User: The target is a DUF3168 domain-containing protein from Bacilli, and the binder is a nanobody. How does the starting design sit on it?

Target: MIEFLETLNLMFREVFPESYLDTNDSEEIIYPYLTYSLNLENINRNTDGFYLDIDIFDNGSSTKNIYNIESLIRHHFDYELKFTDDIFLRYYFQRSIPIPTLSDTLKRRNMQLYCKIDWRNK

Starting nanobody: EVQLVESGGGLVQPGRSLTLSCAASGFTVRNHFVGWYRQAPGKQRELVAAIKGDVEIYADSVKGRFTISRDNAKNSIYLQMNSLRPEDTALYYCAAAVREGSSFRHYWGQGTQVTVSS

The two are predicted to dock like this:
């Protein structure tokens, strides 16, 4: 689990450096940034998957940066990736929706992926 | 060793243009998130522009005036700054996010000062 989360964090930060698990607790907030969360519905031994919820935040008059970051995520996560020698991940885009904020300049969108886990043993 | 070296800053009049350059070594700019940040005295650091692959990101305050570009042969990035305003006055940093084994590290240049005043 810890190695899985560390590898996932590395994958997100490689796509976009202001990527944070669950919350951005930085003393200095740099926009745009994203947070990601794992939603586990079922836990099985062999073919389990999970939902990956990605929130993208920007402070400005438009959402163009947010859509560009979504494009980076979709390009990076739109094909099968070797996660470890024994684990491969396959990603399926689910949805992207705007999320209301209390500020005229704070823009937020939620993007959801389904991540299928394939264990491969010899 | 990863290094980022900025150049091209200076004193200019409002409405004029400058081009900032950042020469990178120790990694390939083509494959990484690289960009420009700025910090004015007493203010928080902010992202100005960044590029990764074919995707560009711009702060709202510079959109339409600034253009980021990348020269893969010279392993360099550039910031073309047009229609400069006094509020663009800041120390401008080149920065890159580089994967190093199982960790992830941000690298920063020393900064180049841009001052826009009459």
């Amino acid at each position: 689990m810890i190695e899985f989360l560390e590898t996932l964090n590395l994958m997100f930060r490689e796509v976009f450096p202001e990527s944070y698990l669950d919350t951005n607790d930085s003393e200095e907030i740099i926009y745009p940034y994203l947070t990601y969360s794992l939603n586990l519905e079922n836990i099985n031994r062999n073919t389990d998957g999970f939902y990956l919820d990605i929130d993208i935040f920007d402070n400005g008059s438009s959402t163009k940066n947010i859509y560009n970051i979504e494009s980076l995520i979709r390009h990076h996560f739109d094909y099968e990736l070797k996660f470890t020698d024994d684990i491969f991940l396959r990603y399926y885009f689910q949805r992207s929706i705007p999320i209301p904020t209390l500020s005229d300049t704070l823009k937020r969108r939620n993007m959801q992926l389904y991540c299928k886990i394939d264990w491969r043993n010899k | 060793e990863v290094q980022l070296v900025e150049s091209g800053g200076g004193l200019v009049q409002p409405g004029r243009s400058l081009t900032l350059s950042c020469a990178a070594s120790g990694f390939t700019v083509r494959n990484h998130f690289v960009g420009w940040y700025r910090q004015a005295p007493g203010k928080q650091r902010e992202l100005v522009a960044a590029i990764k692959g074919d995707v560009e990101i711009y702060a709202d305050s510079v959109k339409g005036r600034f253009t980021i570009s990348r020269d893969n042969a010279k392993n360099s990035i550039y910031l073309q700054m047009n229609s400069l305003r006094p509020e663009d006055t800041a120390l401008y940093y080149c920065a890159a996010a580089v994967r190093e084994g199982s960790s992830f590290r941000h690298y920063w240049g020393q900064g180049t000062q841009v001052t826009v005043s009459s």

Reply: With each chain numbered sequentially, the nanobody's F33 in CDR1 and A97, F104 and H106 in CDR3 gather around target P17, while R99 forms a salt bridge with target E14. CDR2 lies along the target helix bearing N65, N68, I69 and L72, and framework residues reach the target loops around E28 and S61. All structures and binding effects here are computed and would need experimental confirmation.

User: How does E56→D/Y58→I alter the way the binder recognises the target?

Reply: In CDR2, E56 and Y58 hydrogen-bond through their backbones to target N68 and N65, respectively. Predicted recognition is essentially unchanged, so the starting design stays. Both bonds persist, probably because they need no particular side chain, though binder R45 loses its backbone bond to target E28.

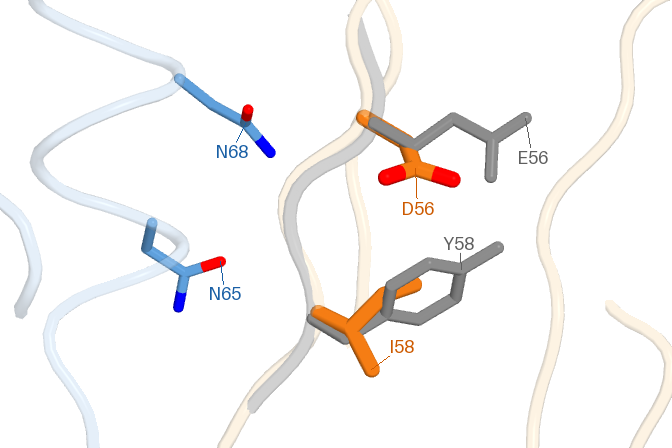
E56→D/Y58→I is shown beside target N65 and N68, with old side chains gray, new ones orange and target residues blue. The close-ups each come from a single predicted structure, whose polar contacts are dashed; the text goes by what most predictions agree on, which may be fewer bonds.

User: Is F33→S good or bad news for binding?

Reply: F33 rests against target F16 and P17. Bad news: predicted binding suffers badly, and the swap is dropped. No reliable pose emerges, but serine is probably too small and polar to cover that hydrophobic patch.

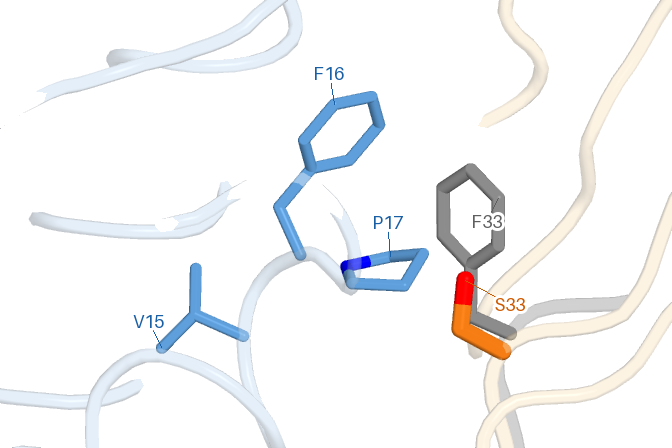
F33→S is shown with target V15, F16 and P17.

User: Give a verdict on K52→R/I57→L: tighter, looser or the same?

Reply: In CDR2, K52 bonds to the backbone of target E14 and touches V15 and L72, while I57 meets target F16, P32, N65 and I69. The prediction is tighter, making this the best design so far. R52 and L57 keep those contacts except the E14 bond and P32, and binder R45 loses its bond to target E28. The contacts don't explain the gain, and neither swap can take sole credit.

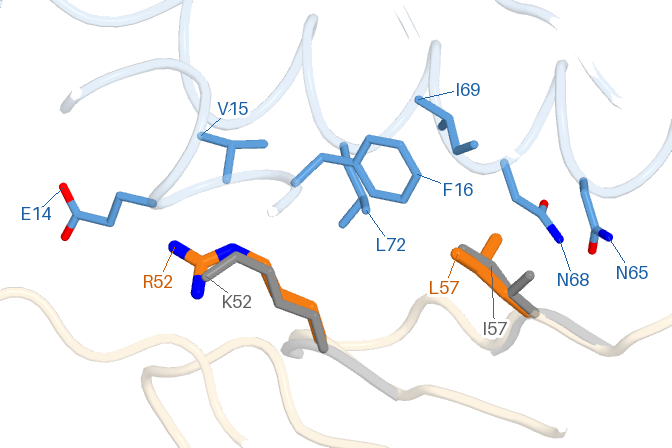
K52→R/I57→L is shown among target E14, V15, F16, N65, I69 and L72.

User: How does S102→N affect recognition?

Reply: S102 in CDR3 only grazes target L10. Modelled recognition is about the same, so the swap is not kept. Asparagine stays just as peripheral, which may be why it matters little, although binder R52 gains a bond to the backbone of target E14.

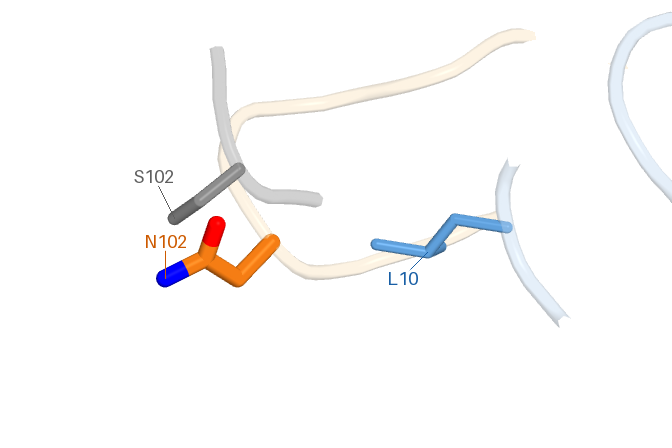
S102→N is shown near target L10.

User: Is A97→V good or bad news?

Reply: A97 in CDR3 sits against target P17. Bad news: predicted binding suffers, so alanine stays. Valine touches the same proline and gains nothing, suggesting that its branched side chain crowds a tight space.

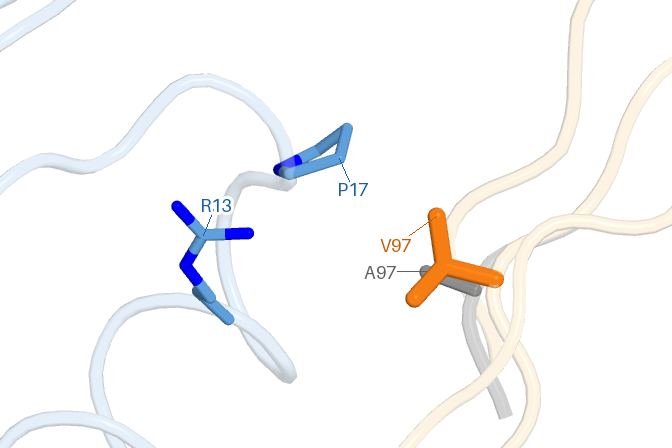
A97→V is shown with target R13 and P17.

User: Tighter, looser or the same with V55→S/Y58→T?

Reply: V55 in CDR2 leans on target N68 and L72, and Y58's backbone bonds to target N65. Binding is predicted to be far looser, with no dependable pose, and both swaps are dropped. Position 58 has already tolerated isoleucine, so losing valine's nonpolar contact is the likelier cause, though it is not isolated.

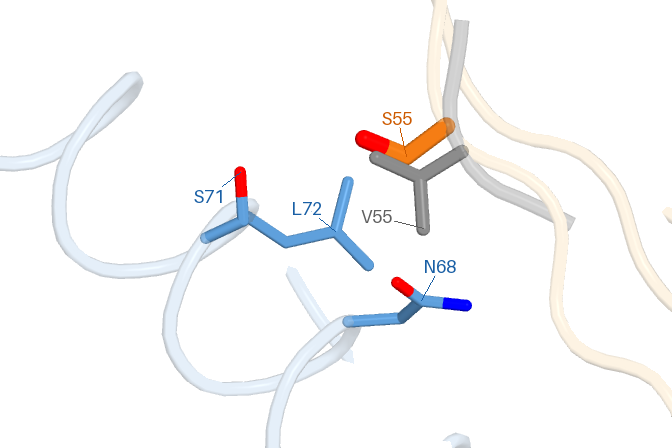
V55→S is shown with target N68, S71 and L72.

User: What does L57→Y/S102→K do to recognition?

Reply: L57 nestles among target F16, N65 and I69, while S102 brushes target L10. Predicted recognition worsens sharply, and the design is set aside. K102 remains marginal, but Y57 meets target N68 and I69, leaving F16 and N65. Framework contacts rearrange, binder R52 loses target L72, and binder V55 loses target N68. The bulky ring may be displacing CDR2.

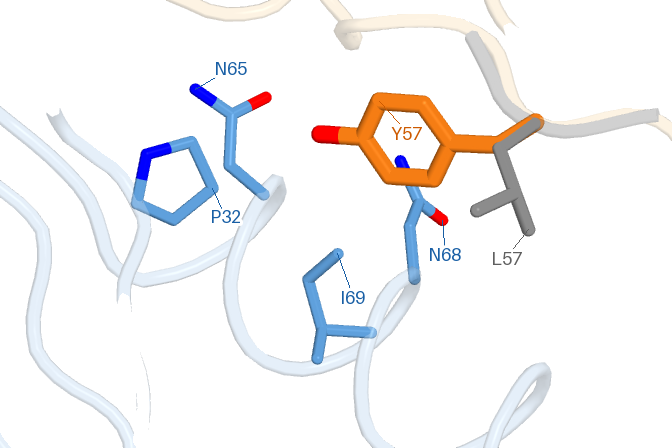
L57→Y is shown with target P32, N65, N68 and I69, the old binder laid onto the new pose.

User: Is N31→S/L57→I/H106→W good or bad news?

Reply: N31 in CDR1 has no lasting target contact, L57 touches target F16, N65 and I69, and H106 meets target P17. The predicted news is neutral, so the best design so far stands. S31 stays uninvolved, I57 adds target P32, W106 keeps P17, and binder R52 bonds to target E14's backbone. The swaps seem tolerated, though their effects could cancel.

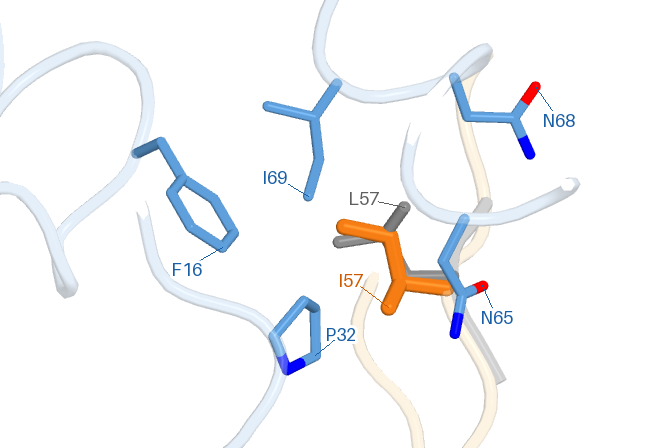
L57→I is shown with target F16, P32, N65, N68 and I69.

User: What is the verdict on H106→M?

Reply: H106 in CDR3 lies against target P17. Computed binding is tighter, and this becomes the best design so far. M106 keeps that contact, and binder R52 gains a bond to target E14's backbone. Flexible, nonpolar methionine may fit the proline ring more closely than histidine does.

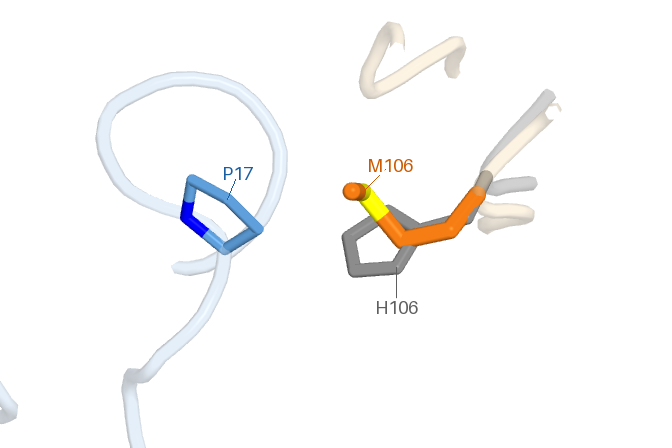
H106→M is shown beside target P17.

User: How does A97→Y/R99→I/F104→W alter recognition?

Reply: In CDR3, A97 touches target P17, R99 touches target L10 and pairs with E14, and F104 covers target R13, E14 and P17. Predicted recognition worsens greatly, so none is kept. Y97 retains P17 and hydrogen-bonds to target R13, but I99 disengages, W104 holds only E14, and binder R52 loses target V15. Both the missing salt bridge and crowding by larger rings could contribute.

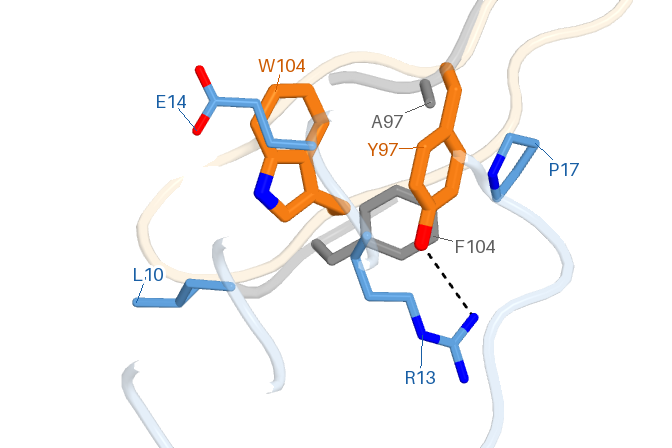
A97→Y/F104→W is shown with target L10, R13, E14 and P17.

User: Is R52→F good or bad news?

Reply: R52 now bonds to the backbones of target E14 and V15 and lies against V15 and L72. Bad news: expected binding falls steeply, and arginine stays. There is no trustworthy pose, but phenylalanine's side chain cannot donate those hydrogen bonds, which may explain the loss.

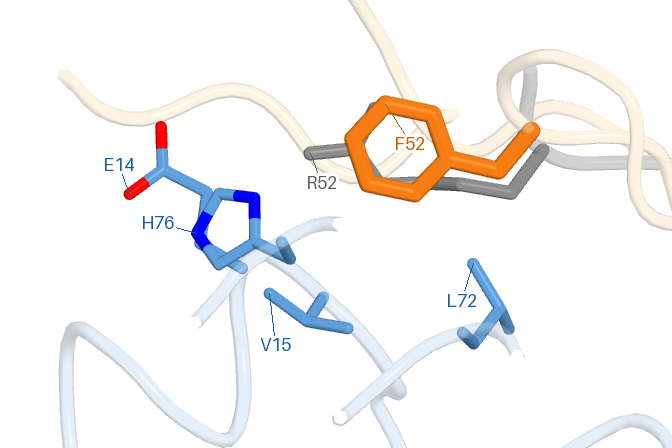
R52→F is shown with target E14, V15, L72 and H76.

User: Is F33→L/L57→I/Y58→D tighter, looser or the same?

Reply: F33 covers target F16 and P17, L57 meets target F16, N65 and I69, and Y58's backbone bonds to N65. The prediction is far looser, without a settled pose, and the design is discarded. Isoleucine at 57 has been tolerated, so suspicion falls on the lost ring at 33 or the new charge at 58.

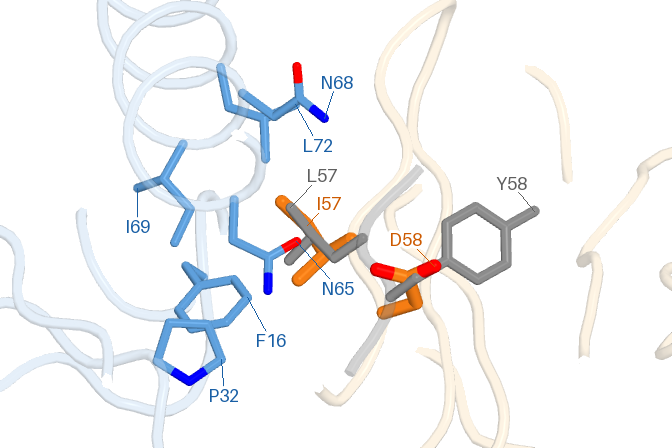
L57→I/Y58→D is shown with target F16, P32, N65, N68, I69 and L72.

User: How does recognition respond to F33→W/R52→Y/F104→T?

Reply: F33 contacts target F16 and P17, R52 engages target E14, V15 and L72, and F104 spans target R13, E14 and P17. Modelled recognition is much worse, so nothing carries forward. W33 trades F16 for V15, Y52 touches V15 and L72 without the hydrogen bonds, and T104 reaches only R13. Any of these losses could matter.

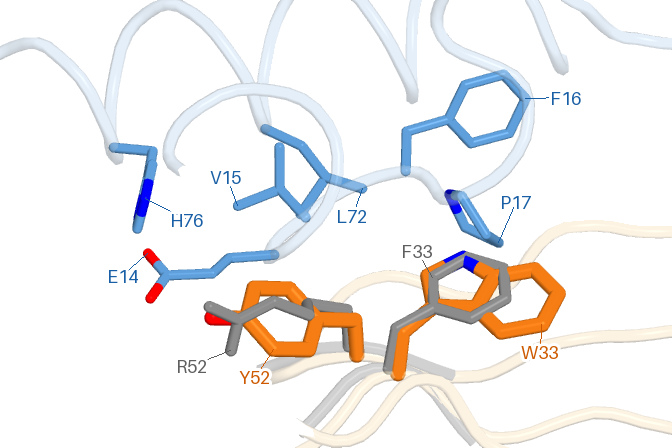
F33→W/R52→Y is shown with target E14, V15, F16, P17, L72 and H76.

User: Is L57→I/S103→R/M106→H good or bad news?

Reply: L57 touches target F16, N65 and I69, S103 in CDR3 skims target L10, and M106 meets target P17. Bad news: predicted binding suffers heavily, and the swaps are dropped. I57 adds target P32, while R103 and H106 keep their predecessors' contacts. However, binder R99 loses target L10, F104 loses P17, and R52 loses its bond to V15. Giving up methionine probably costs something, and R103 may unsettle CDR3.

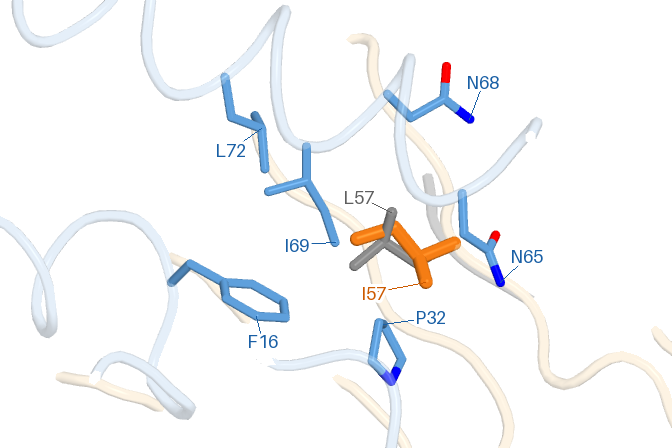
L57→I is shown among target F16, P32, N65, N68, I69 and L72.

User: Give a verdict on V34→T/A97→G/S102→K.

Reply: V34 in CDR1 makes no consistent target contact, A97 touches target P17, and S102 grazes target L10. Predicted binding is tighter, giving a new best design so far. Neither T34 nor G97 holds the target, K102 stays peripheral, and framework Q44 gains a bond to target I29's backbone. Glycine may give neighbouring residues room to settle, but no swap is isolated.

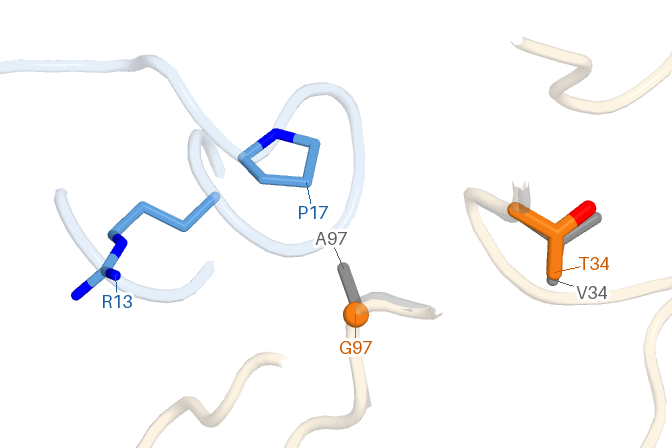
V34→T/A97→G is shown with target R13 and P17.

User: How does R52→P/Y58→E/F104→E alter recognition?

Reply: Here R52 bonds to target E14's backbone and touches L72, Y58's backbone bonds to target N65, and F104 covers target R13, E14 and P17. Predicted recognition worsens greatly, and the design is not kept. P52 retains only L72, E58 keeps its bond, and E104 forms a salt bridge with R13 but leaves E14 and P17. The new charge pair apparently cannot offset the lost packing and hydrogen bonding.

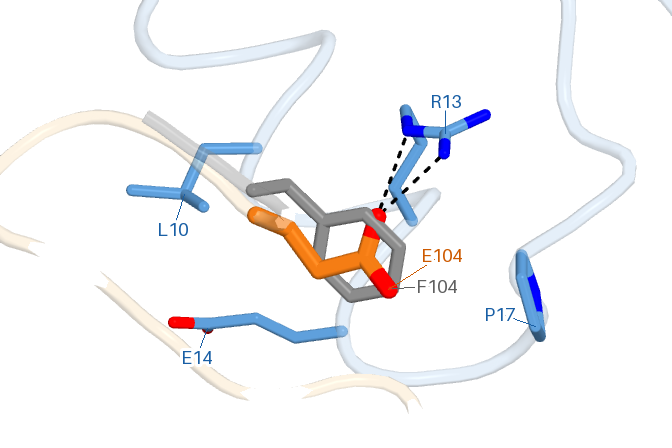
F104→E is shown with target L10, R13, E14 and P17.

User: Which design is best overall?

Reply: The one carrying V34→T/K52→R/I57→L/A97→G/S102→K/H106→M. It is predicted to bind far better than the start, with a confidently modelled interface.

Final nanobody: EVQLVESGGGLVQPGRSLTLSCAASGFTVRNHFTGWYRQAPGKQRELVAAIRGDVELYADSVKGRFTISRDNAKNSIYLQMNSLRPEDTALYYCAAGVREGKSFRMYWGQGTQVTVSS

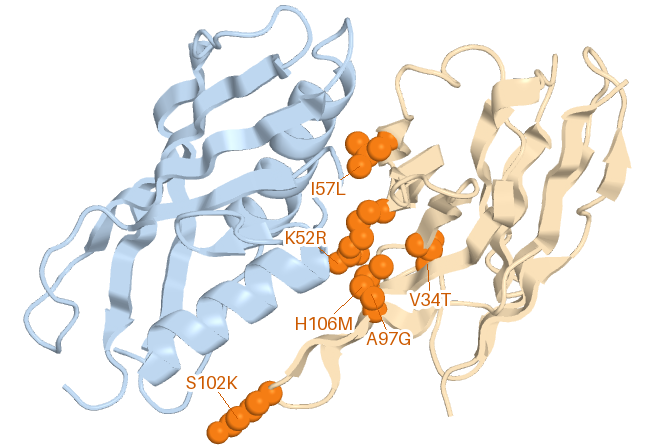
The final complex is shown with the target pale blue, the binder pale orange and side chains that differ from the start as orange spheres.

User: What does this target want from a binder?

Reply: The predictions favor nonpolar cover around target F16 and P17, supplied by phenylalanines at binder positions 33 and 104 and methionine at 106, with a very small residue at 97. Along the target helix from N65 to L72, they favor aliphatic side chains, V55 and L57, while binder positions 56 and 58 bond through their backbones. Near target E14 they favor positive hydrogen-bond donors, with R52 reaching its backbone and R99 its charge. Framework Q44 and D60 also contact the target, but their alternatives are untested.

The clearest things to avoid, judging by single swaps, are serine at 33, phenylalanine at 52 and added bulk at 97. Combined swaps argue less firmly against a polar residue at 55, a large ring at 57, and replacing R99 or F104.